User: The target is the protein component of ribonuclease P, the enzyme that trims precursor tRNAs, from a Flavobacteriales bacterium. The binder is an 89-residue minibinder.

Target sequence: MELNYVFPKSEKLTHQKLFDVLFKTGNRAFQYPVLAIWSYADLQHDVRAQIGFSAPKKHFKKAHDRNRIKRWIRESYRTQSGDLKNTLLQKNKQIVIHFITVKNDNISFDLIQPKIKLLLNEITEQVMNAE

Starting design: MSEEDRRRLQRLLERFERAARKLKDQELVLILVIIYLGAKQNPDRIPELMRELNELEREAREEGNPDEVEAIRELKRFLRVYREIVRRQ

Predicted starting complex, target first:
């Protein structure tokens, strides 16, 4: 999964733009081992947020493991994104979020679920404080 | 932390950033940045993160990717110095 849709003006999304998001003032939230990068987007009218996932192949050599992590993140998002979506609706904004996770020997749904909640809270605060 | 420590860490971070900007593999860049953020969030993770960096470096050497080797080595240097400084506090 490429990060192009988090950066909709993909004029060859360069490492420079990615690096600026990650190191400077980019729209991001981080709860080890999960990073979330987000940006405002133009989506279908009834869609407040769209999400994507990456589990790098260098860390997760087996597709089963990558798919399991993606499932855990998607489920955690589905059940915990209500406050974010309400905030986006109130602000009349739409976003895309890309979640990236790295290797963690103890990774499990019980670890991921609360991390996703914290990430969504951080993003919600950033959206509330924007403008 | 002392002003000398802060300057030392800043120089090492700039070296890492410069090396990482040369990389073509976006997944590796994301991995290295997440390792950096993880170490900053909790320095007690650094031994675990260093083991991961050692494995990544071995793979980069085997694949003949000198830019990757360089970026990984710069991050390892940053983490070693960062841990040293934090433990003195």
């Amino acid at each position: 999964m490429e990060l192009n849709y988090v950066f909709p003006k993909s004029e060859k999304l360069t490492h420079q733009k990615l690096f600026d998001v990650l190191f400077k003032t980019g729209n991001r939230a981080f709860q080890y081992p999960v990073l979330a990068i987000w940006s405002y987007a133009d989506l279908q009218h009834d869609v407040r947020a769209q999400i994507g996932f990456s589990a790098p192949k260098k860390h997760f050599k087996k597709a089963h493991d990558r798919n399991r992590i993606k499932r855990w993140i998607r489920e955690s998002y589905r059940t915990q994104s209500g406050d974010l979506k309400n905030t986006l609706l109130q602000k009349n904004k739409q976003i895309v979020i890309h979640f990236i996770t790295v290797k963690n020997d103890n990774i499990s749904f019980d670890l991921i679920q609360p991390k996703i909640k914290l990430l969504l809270n951080e993003i919600t605060e950033q959206v509330m404080n924007a403008e | 932390m002392s002003e000398e420590d802060r300057r030392r860490l800043q120089r090492l971070l700039e070296r890492f950033e410069r090396a990482a900007r040369k990389l073509k593999d976006q997944e590796l860049v994301l991995i290295l940045v997440i390792i950096y953020l993880g170490a900053k969030q909790n320095p007690d993770r650094i031994p675990e993160l260093m083991r991961e960096l050692n494995e990544l470096e071995r793979e980069a050497r085997e694949e003949g990717n000198p830019d990757e080797v360089e970026a990984i080595r710069e991050l390892k240097r940053f983490l070693r110095v960062y841990r040293e400084i934090v433990r003195r506090q």

What is the site like?

Expert: It spans a helix carrying target L18, F19, L22 and F23, strands carrying F30, L35 and I100, and loops containing Y32 and P56 to H59. The binder's first helix lies against target F19 and F23, its second crosses the hydrophobic patch, and its third meets target Y32 and H59. All structures and binding outcomes here are predictions from modeled interfaces, not measurements.

User: What does R45->Y do to the starting design?

Expert: Computed binding goes up, and this design becomes the incumbent. In the binder's third helix, the arginine packs against target Y32 but sits near target K115, another positive charge. Tyrosine keeps the Y32 contact and is neutral, so relief of that repulsion is a likely explanation.

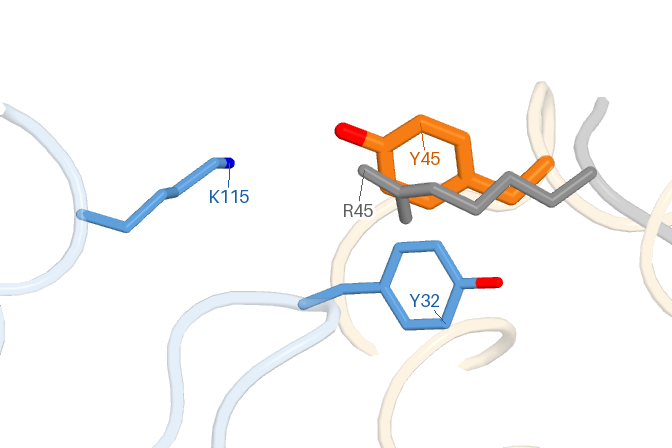
R45->Y beside target Y32 and K115, with the old side chain in gray, the new one in orange and target residues in blue. In every panel, a dashed line is a polar contact in that particular model; the text follows the consensus of the predictions, so the two can differ.

User: With Y45 in place, what about L37->F?

Expert: It ranks far lower, so leucine stays. This second-helix residue rests on target F30, and phenylalanine reaches target R28 as well. Meanwhile the first helix rearranges, with binder F16 moving from target F23 to F19. The ring may be too bulky to fit without disturbing the binder's position.

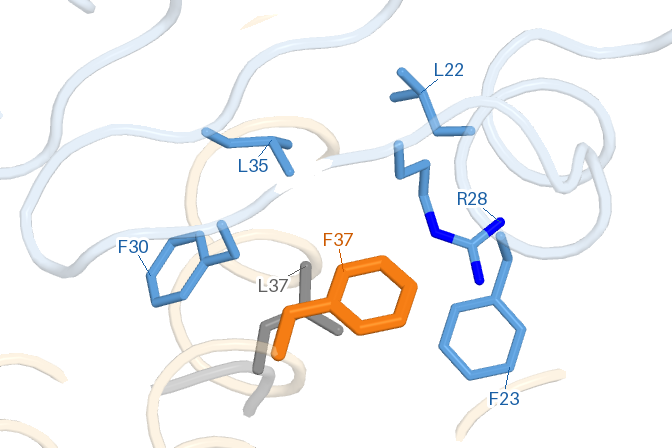
L37->F with target L22, F23, R28, F30 and L35.

User: How does I31->T fare?

Expert: Predicted binding is reduced, and the mutation is dropped. From the second helix, isoleucine touches target P56, K58, H59 and V102, whereas threonine retains only H59 and V102. A smaller, more polar side chain probably fills this space less well, and a new salt bridge from binder E68 to target K58 does not compensate.

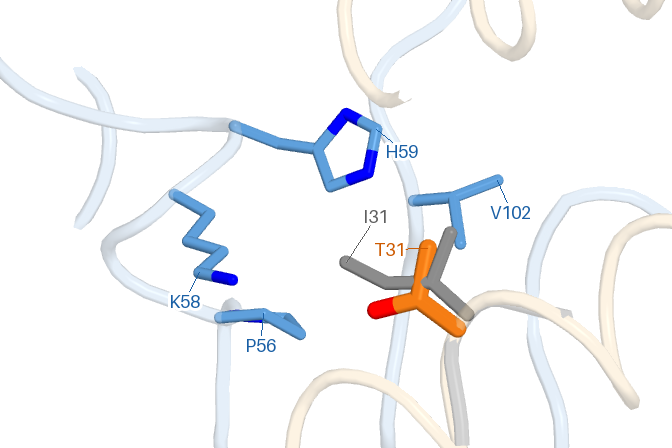
I31->T with target P56, K58, H59 and V102.

User: What happens with L30->E?

Expert: Predicted binding is essentially unchanged, and the incumbent stands. The leucine, also in the second helix, lies against target M1 and L22, while glutamate touches target I100 instead. A charge among hydrophobic residues is usually costly, so the tie suggests that this leucine contributes little.

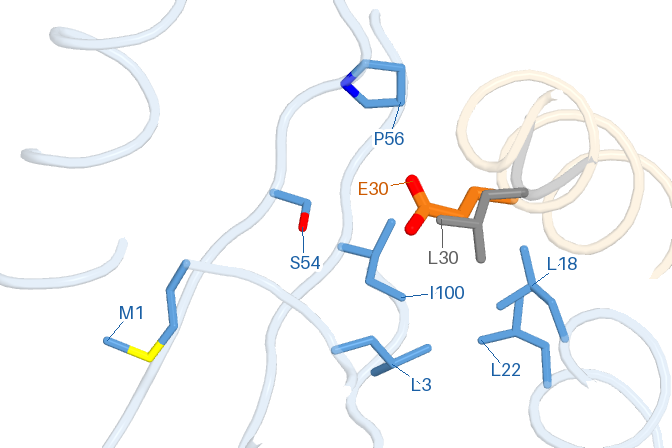
L30->E with target M1, L3, L18, L22 and I100.

User: And L49->Y?

Expert: Computed binding goes down sharply, so L49 remains. This third-helix leucine packs against target Y32, which the tyrosine hardly reaches. Binder Y45 loses its own contact with Y32, and the second helix loses some packing on target V102 and F23. The larger ring seems to upset the fit well beyond its own position.

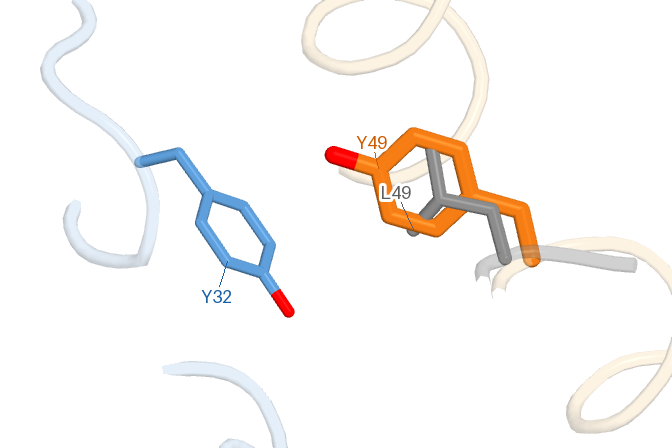
L49->Y beside target Y32.

User: What is the effect of L28->V?

Expert: It ranks about level with the incumbent and is not kept. Near the start of the second helix, both leucine and valine lie against target K58. The shorter side chain apparently suffices for that contact.

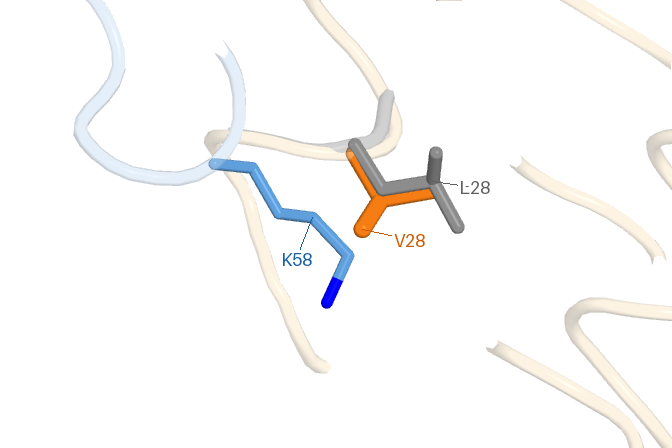
L28->V beside target K58.

User: What comes of I35->Y?

Expert: This mutation is predicted to boost binding, and it joins Y45 in the incumbent. The second-helix isoleucine has no lasting contact with the target. Tyrosine packs against target H59 and V102 and hydrogen bonds to H59, so its length and hydroxyl probably put an idle position to use. The third helix also engages, with binder E48 touching target D105 and binder E52 forming a salt bridge with target K103.

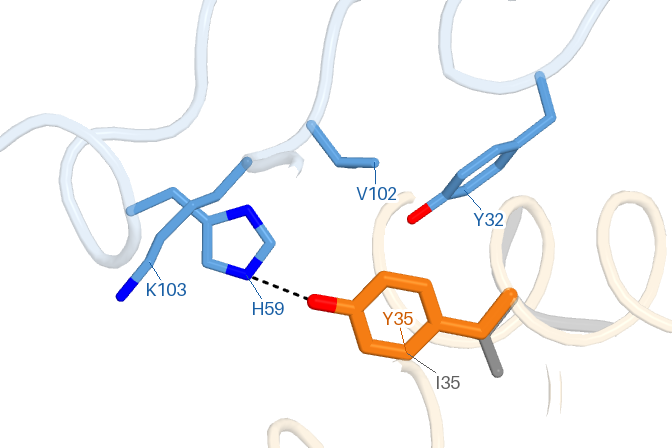
I35->Y with target Y32, H59, V102 and K103.

User: How about E52->H on that design?

Expert: Predicted binding is improved, making this the new incumbent. The third-helix glutamate pairs with target K103 but also sits near the negative target D105. Histidine gives up the salt bridge, packs against K103 and N104, and hydrogen bonds to D105. Binder Y35 also gains a contact with target Y32 and a hydrogen bond to the K103 backbone. A mostly neutral hydrogen-bond donor appears to suit this mixed-charge loop better than an acid.

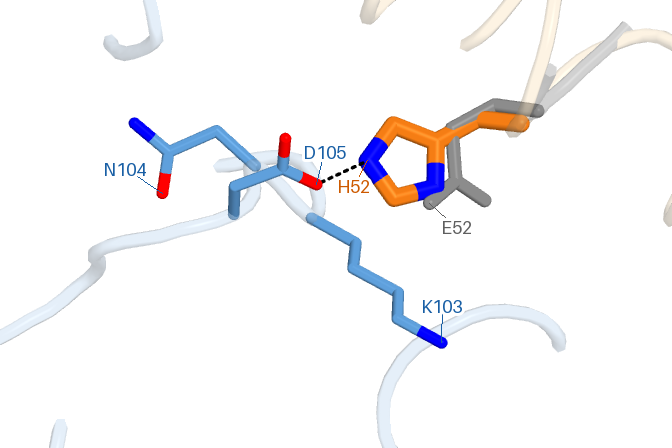
E52->H with target K103, N104 and D105.

User: What does G38->Y do?

Expert: It ranks much lower, and glycine is retained. The second-helix glycine only grazes target F30 and Y32, while tyrosine packs against both. However, binder Y35 loses its contacts with target Y32 and the K103 backbone, and binder D25 loses its salt bridge to target K58. Glycine may be what lets the helix sit close enough for its neighbors to interact.

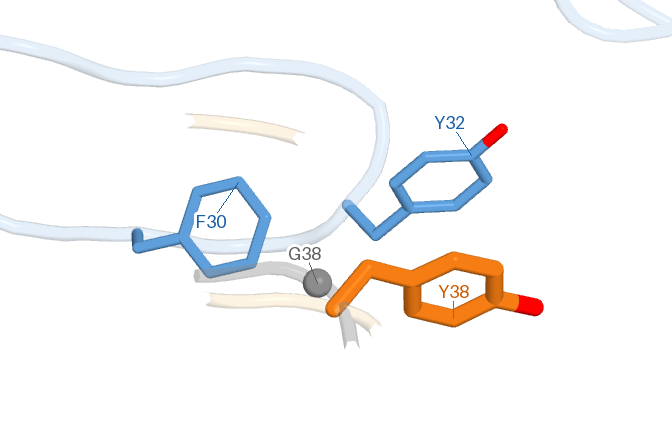
G38->Y with target F30 and Y32.

User: How does L28->A compare?

Expert: Computed binding holds steady, so the incumbent keeps leucine. Even alanine touches target K58, and a new hydrogen bond from binder E27 to the K58 backbone brings no clear benefit. Together with the valine result, this suggests that side-chain size matters little here.

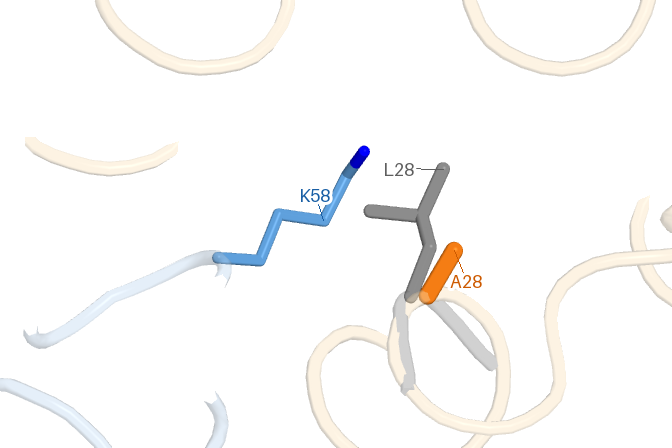
L28->A beside target K58.

User: What about E59->K?

Expert: Predicted binding is about the same, and the mutation is not adopted. This third-helix glutamate has no persistent target contact in the incumbent, while lysine puts a positive charge near target K61. The position is probably peripheral enough for water to screen the repulsion.

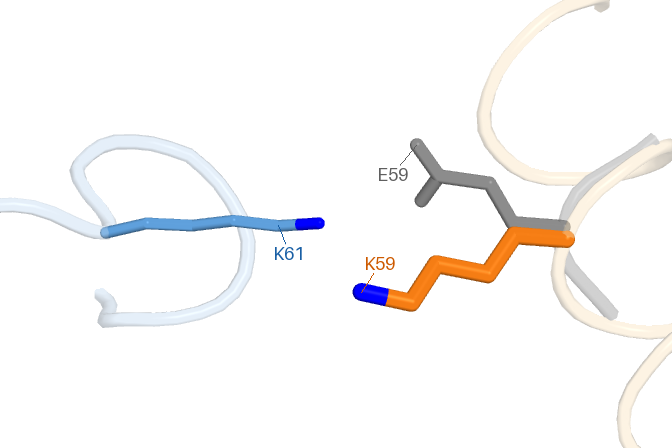
E59->K beside target K61.

User: What does L37->F do now that Y35 and H52 are present?

Expert: It is predicted to diminish binding, though less severely than before, and leucine again stays. Phenylalanine once more adds target R28 to the F30 contact, and binder R21 now sits near the like-charged target K24. The contacts do not fully explain the drop, but leucine is preferred in both backgrounds.

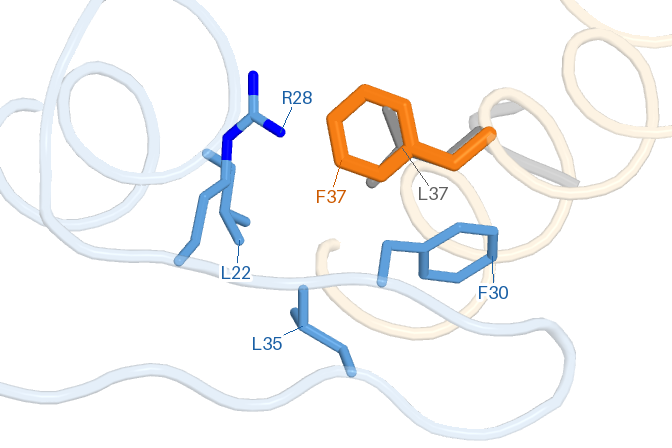
L37->F with target L22, R28, F30 and L35.

User: How does L30->F fare?

Expert: It ranks neither higher nor lower to any clear degree, leaving the incumbent in place. Here leucine touches target L18 and L22, and phenylalanine extends to target M1, L3, L35, I37 and I100 too. Touching more of the hydrophobic patch does not by itself improve the prediction.

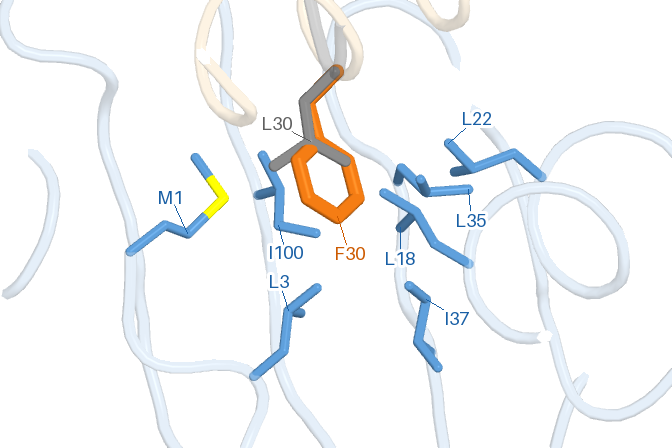
L30->F with target M1, L3, L18, L22, L35, I37 and I100.

User: And I34->K?

Expert: Computed binding goes down steeply, and I34 is kept. In the middle of the second helix, isoleucine nestles among target F30, L35, I100 and V102. With lysine, the binder has no reliably predicted placement, so its contacts cannot be described. Burying a charge in that hydrophobic cluster is the likely problem.

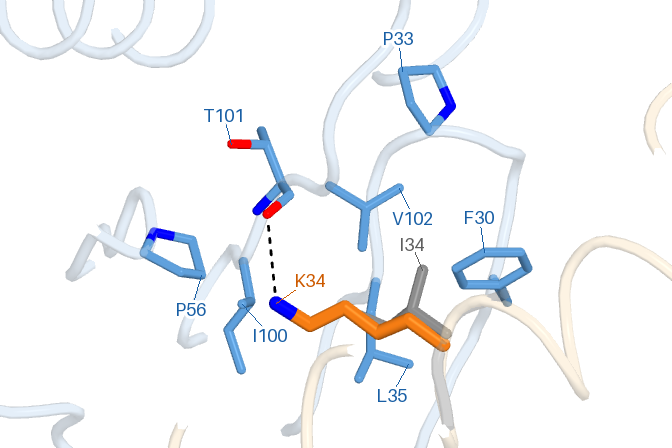
I34->K with target F30, L35, I100 and V102.

User: What happens with E48->Y?

Expert: Predicted binding is greatly reduced, so glutamate stays. Although close to the like-charged target D105, this third-helix residue hydrogen bonds to target Y32 and the D105 backbone and packs against target N104. Tyrosine interacts only with D105. Binder Y35 also loses its hold on target Y32 and the K103 backbone, and binder H52 comes off K103. E48 appears to support a network worth more than the cost of its charge.

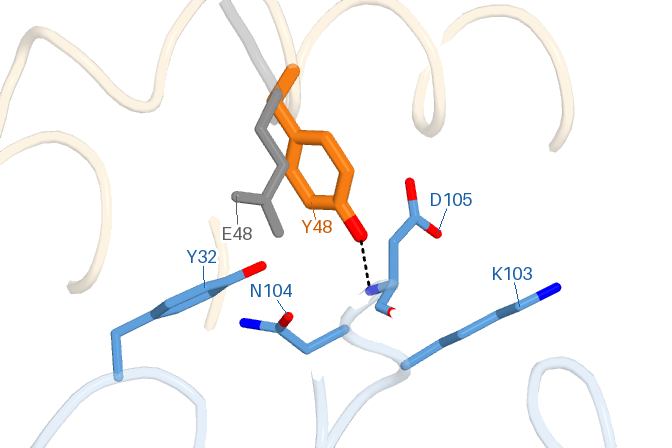
E48->Y with target Y32, K103, N104 and D105.

User: What is the result of H52->W?

Expert: The design ranks lower, and histidine remains. Tryptophan still touches target K103 and hydrogen bonds to target D105, but it loses the packing on target N104. Neither glutamate nor tryptophan makes that contact, which suggests that histidine's compact ring fits the loop best of the three.

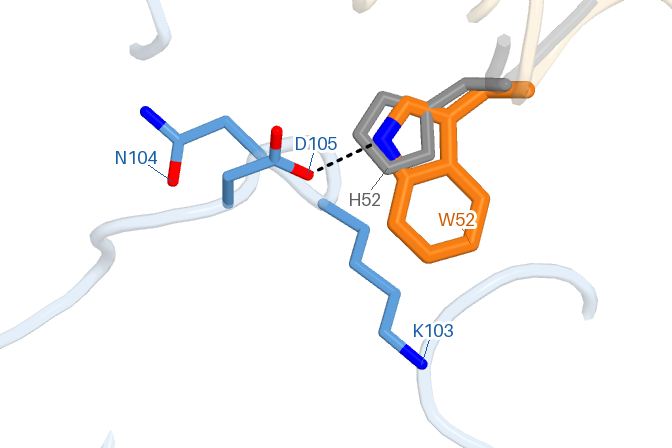
H52->W with target K103, N104 and D105.

User: How about L30->W?

Expert: Computed binding barely moves, and the incumbent is retained. Tryptophan keeps target L18 and trades L22 for target L13 and I100. As with phenylalanine, there seems to be room for a large ring but no net reward.

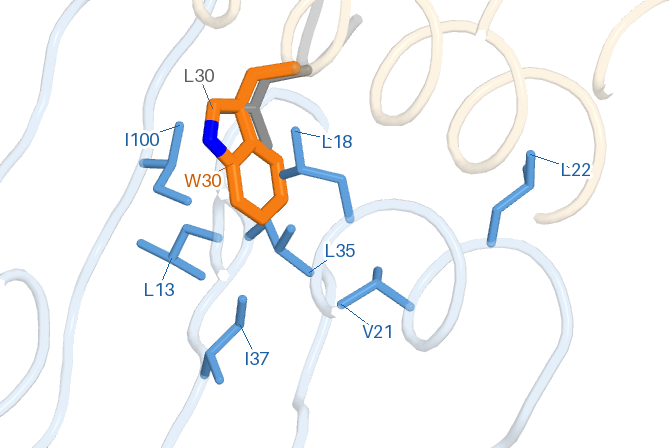
L30->W with target L13, L18, L22 and I100.

User: What does L30->A do?

Expert: Computed binding goes up, and A30 enters the incumbent. Alanine gives up target L18 and L22 and touches only target M1. Nearby, binder V29 gains target L18 and binder V33 gains target F19, although binder F16 loses target F23. Since glutamate, phenylalanine and tryptophan all tie with leucine, a small side chain may help by letting the helix settle closer, though the contacts do not establish this.

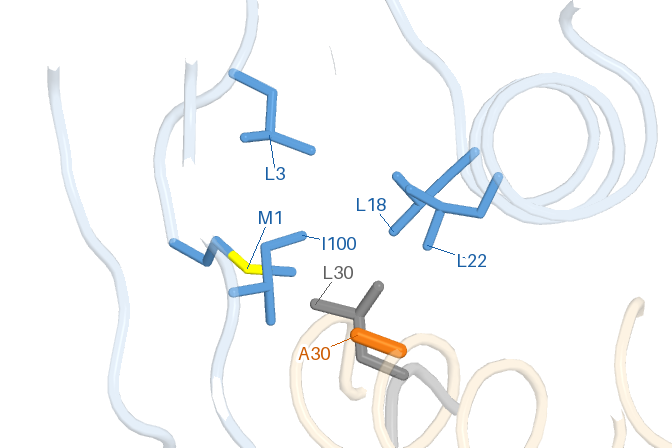
L30->A with target M1, L3, L18, L22 and I100.

User: And D25->Y?

Expert: Predicted binding is effectively unchanged, so aspartate stays. In the loop before the second helix, it forms a salt bridge with target K58. Tyrosine only packs against that lysine, while binder E63 makes a new salt bridge to it, which may offset the loss.

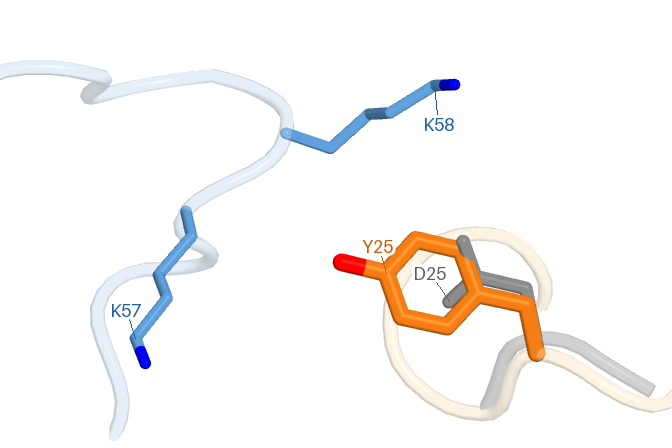
D25->Y with target K57 and K58.

User: Which design is best overall?

Expert: The one carrying L30->A/I35->Y/R45->Y/E52->H. It ranks far higher than the start, and its interface is predicted with confidence.

Final design: MSEEDRRRLQRLLERFERAARKLKDQELVAILVIYYLGAKQNPDYIPELMRHLNELEREAREEGNPDEVEAIRELKRFLRVYREIVRRQ

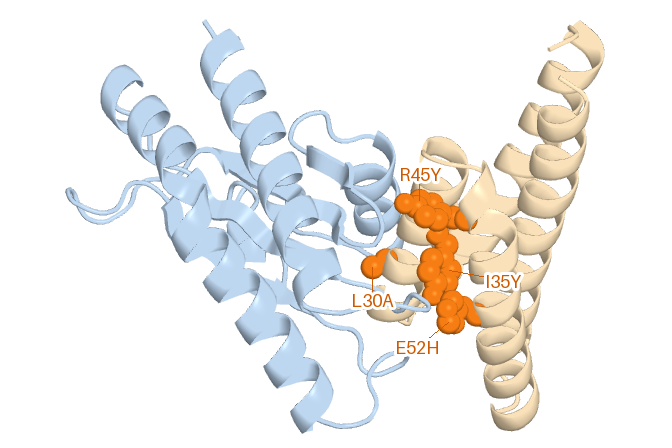
The whole final complex, with the target in pale blue, the binder in pale orange and side chains that differ from the start as orange spheres.

User: So what does this target want from a binder?

Expert: The predictions favor a closely fitted hydrophobic second helix. Binder I34 sits among target F30, L35, I100 and V102, I31 lies by target P56 and H59, and L37 rests on target F30. Aliphatic side chains are preferred at these positions, with small residues alongside: alanine at binder 30 and glycine at 38.

Around target Y32 and the K103 to D105 loop, they favor packing combined with hydrogen bonds. That means binder Y35 reaching target H59 and the K103 backbone, Y45 and L49 against target Y32, E48 linking Y32 to the D105 backbone, and H52 bonding to D105. Binder positions 25, 28 and 59 tolerate the substitutions tried.

The predictions disfavor lysine at binder 34, threonine at 31, arginine at 45 near target K115, and glutamate or tryptophan at 52. They also disfavor the aromatic rings tried at 37, 38, 48 and 49, where added bulk tends to cost contacts elsewhere, even when the new side chain touches more of the target.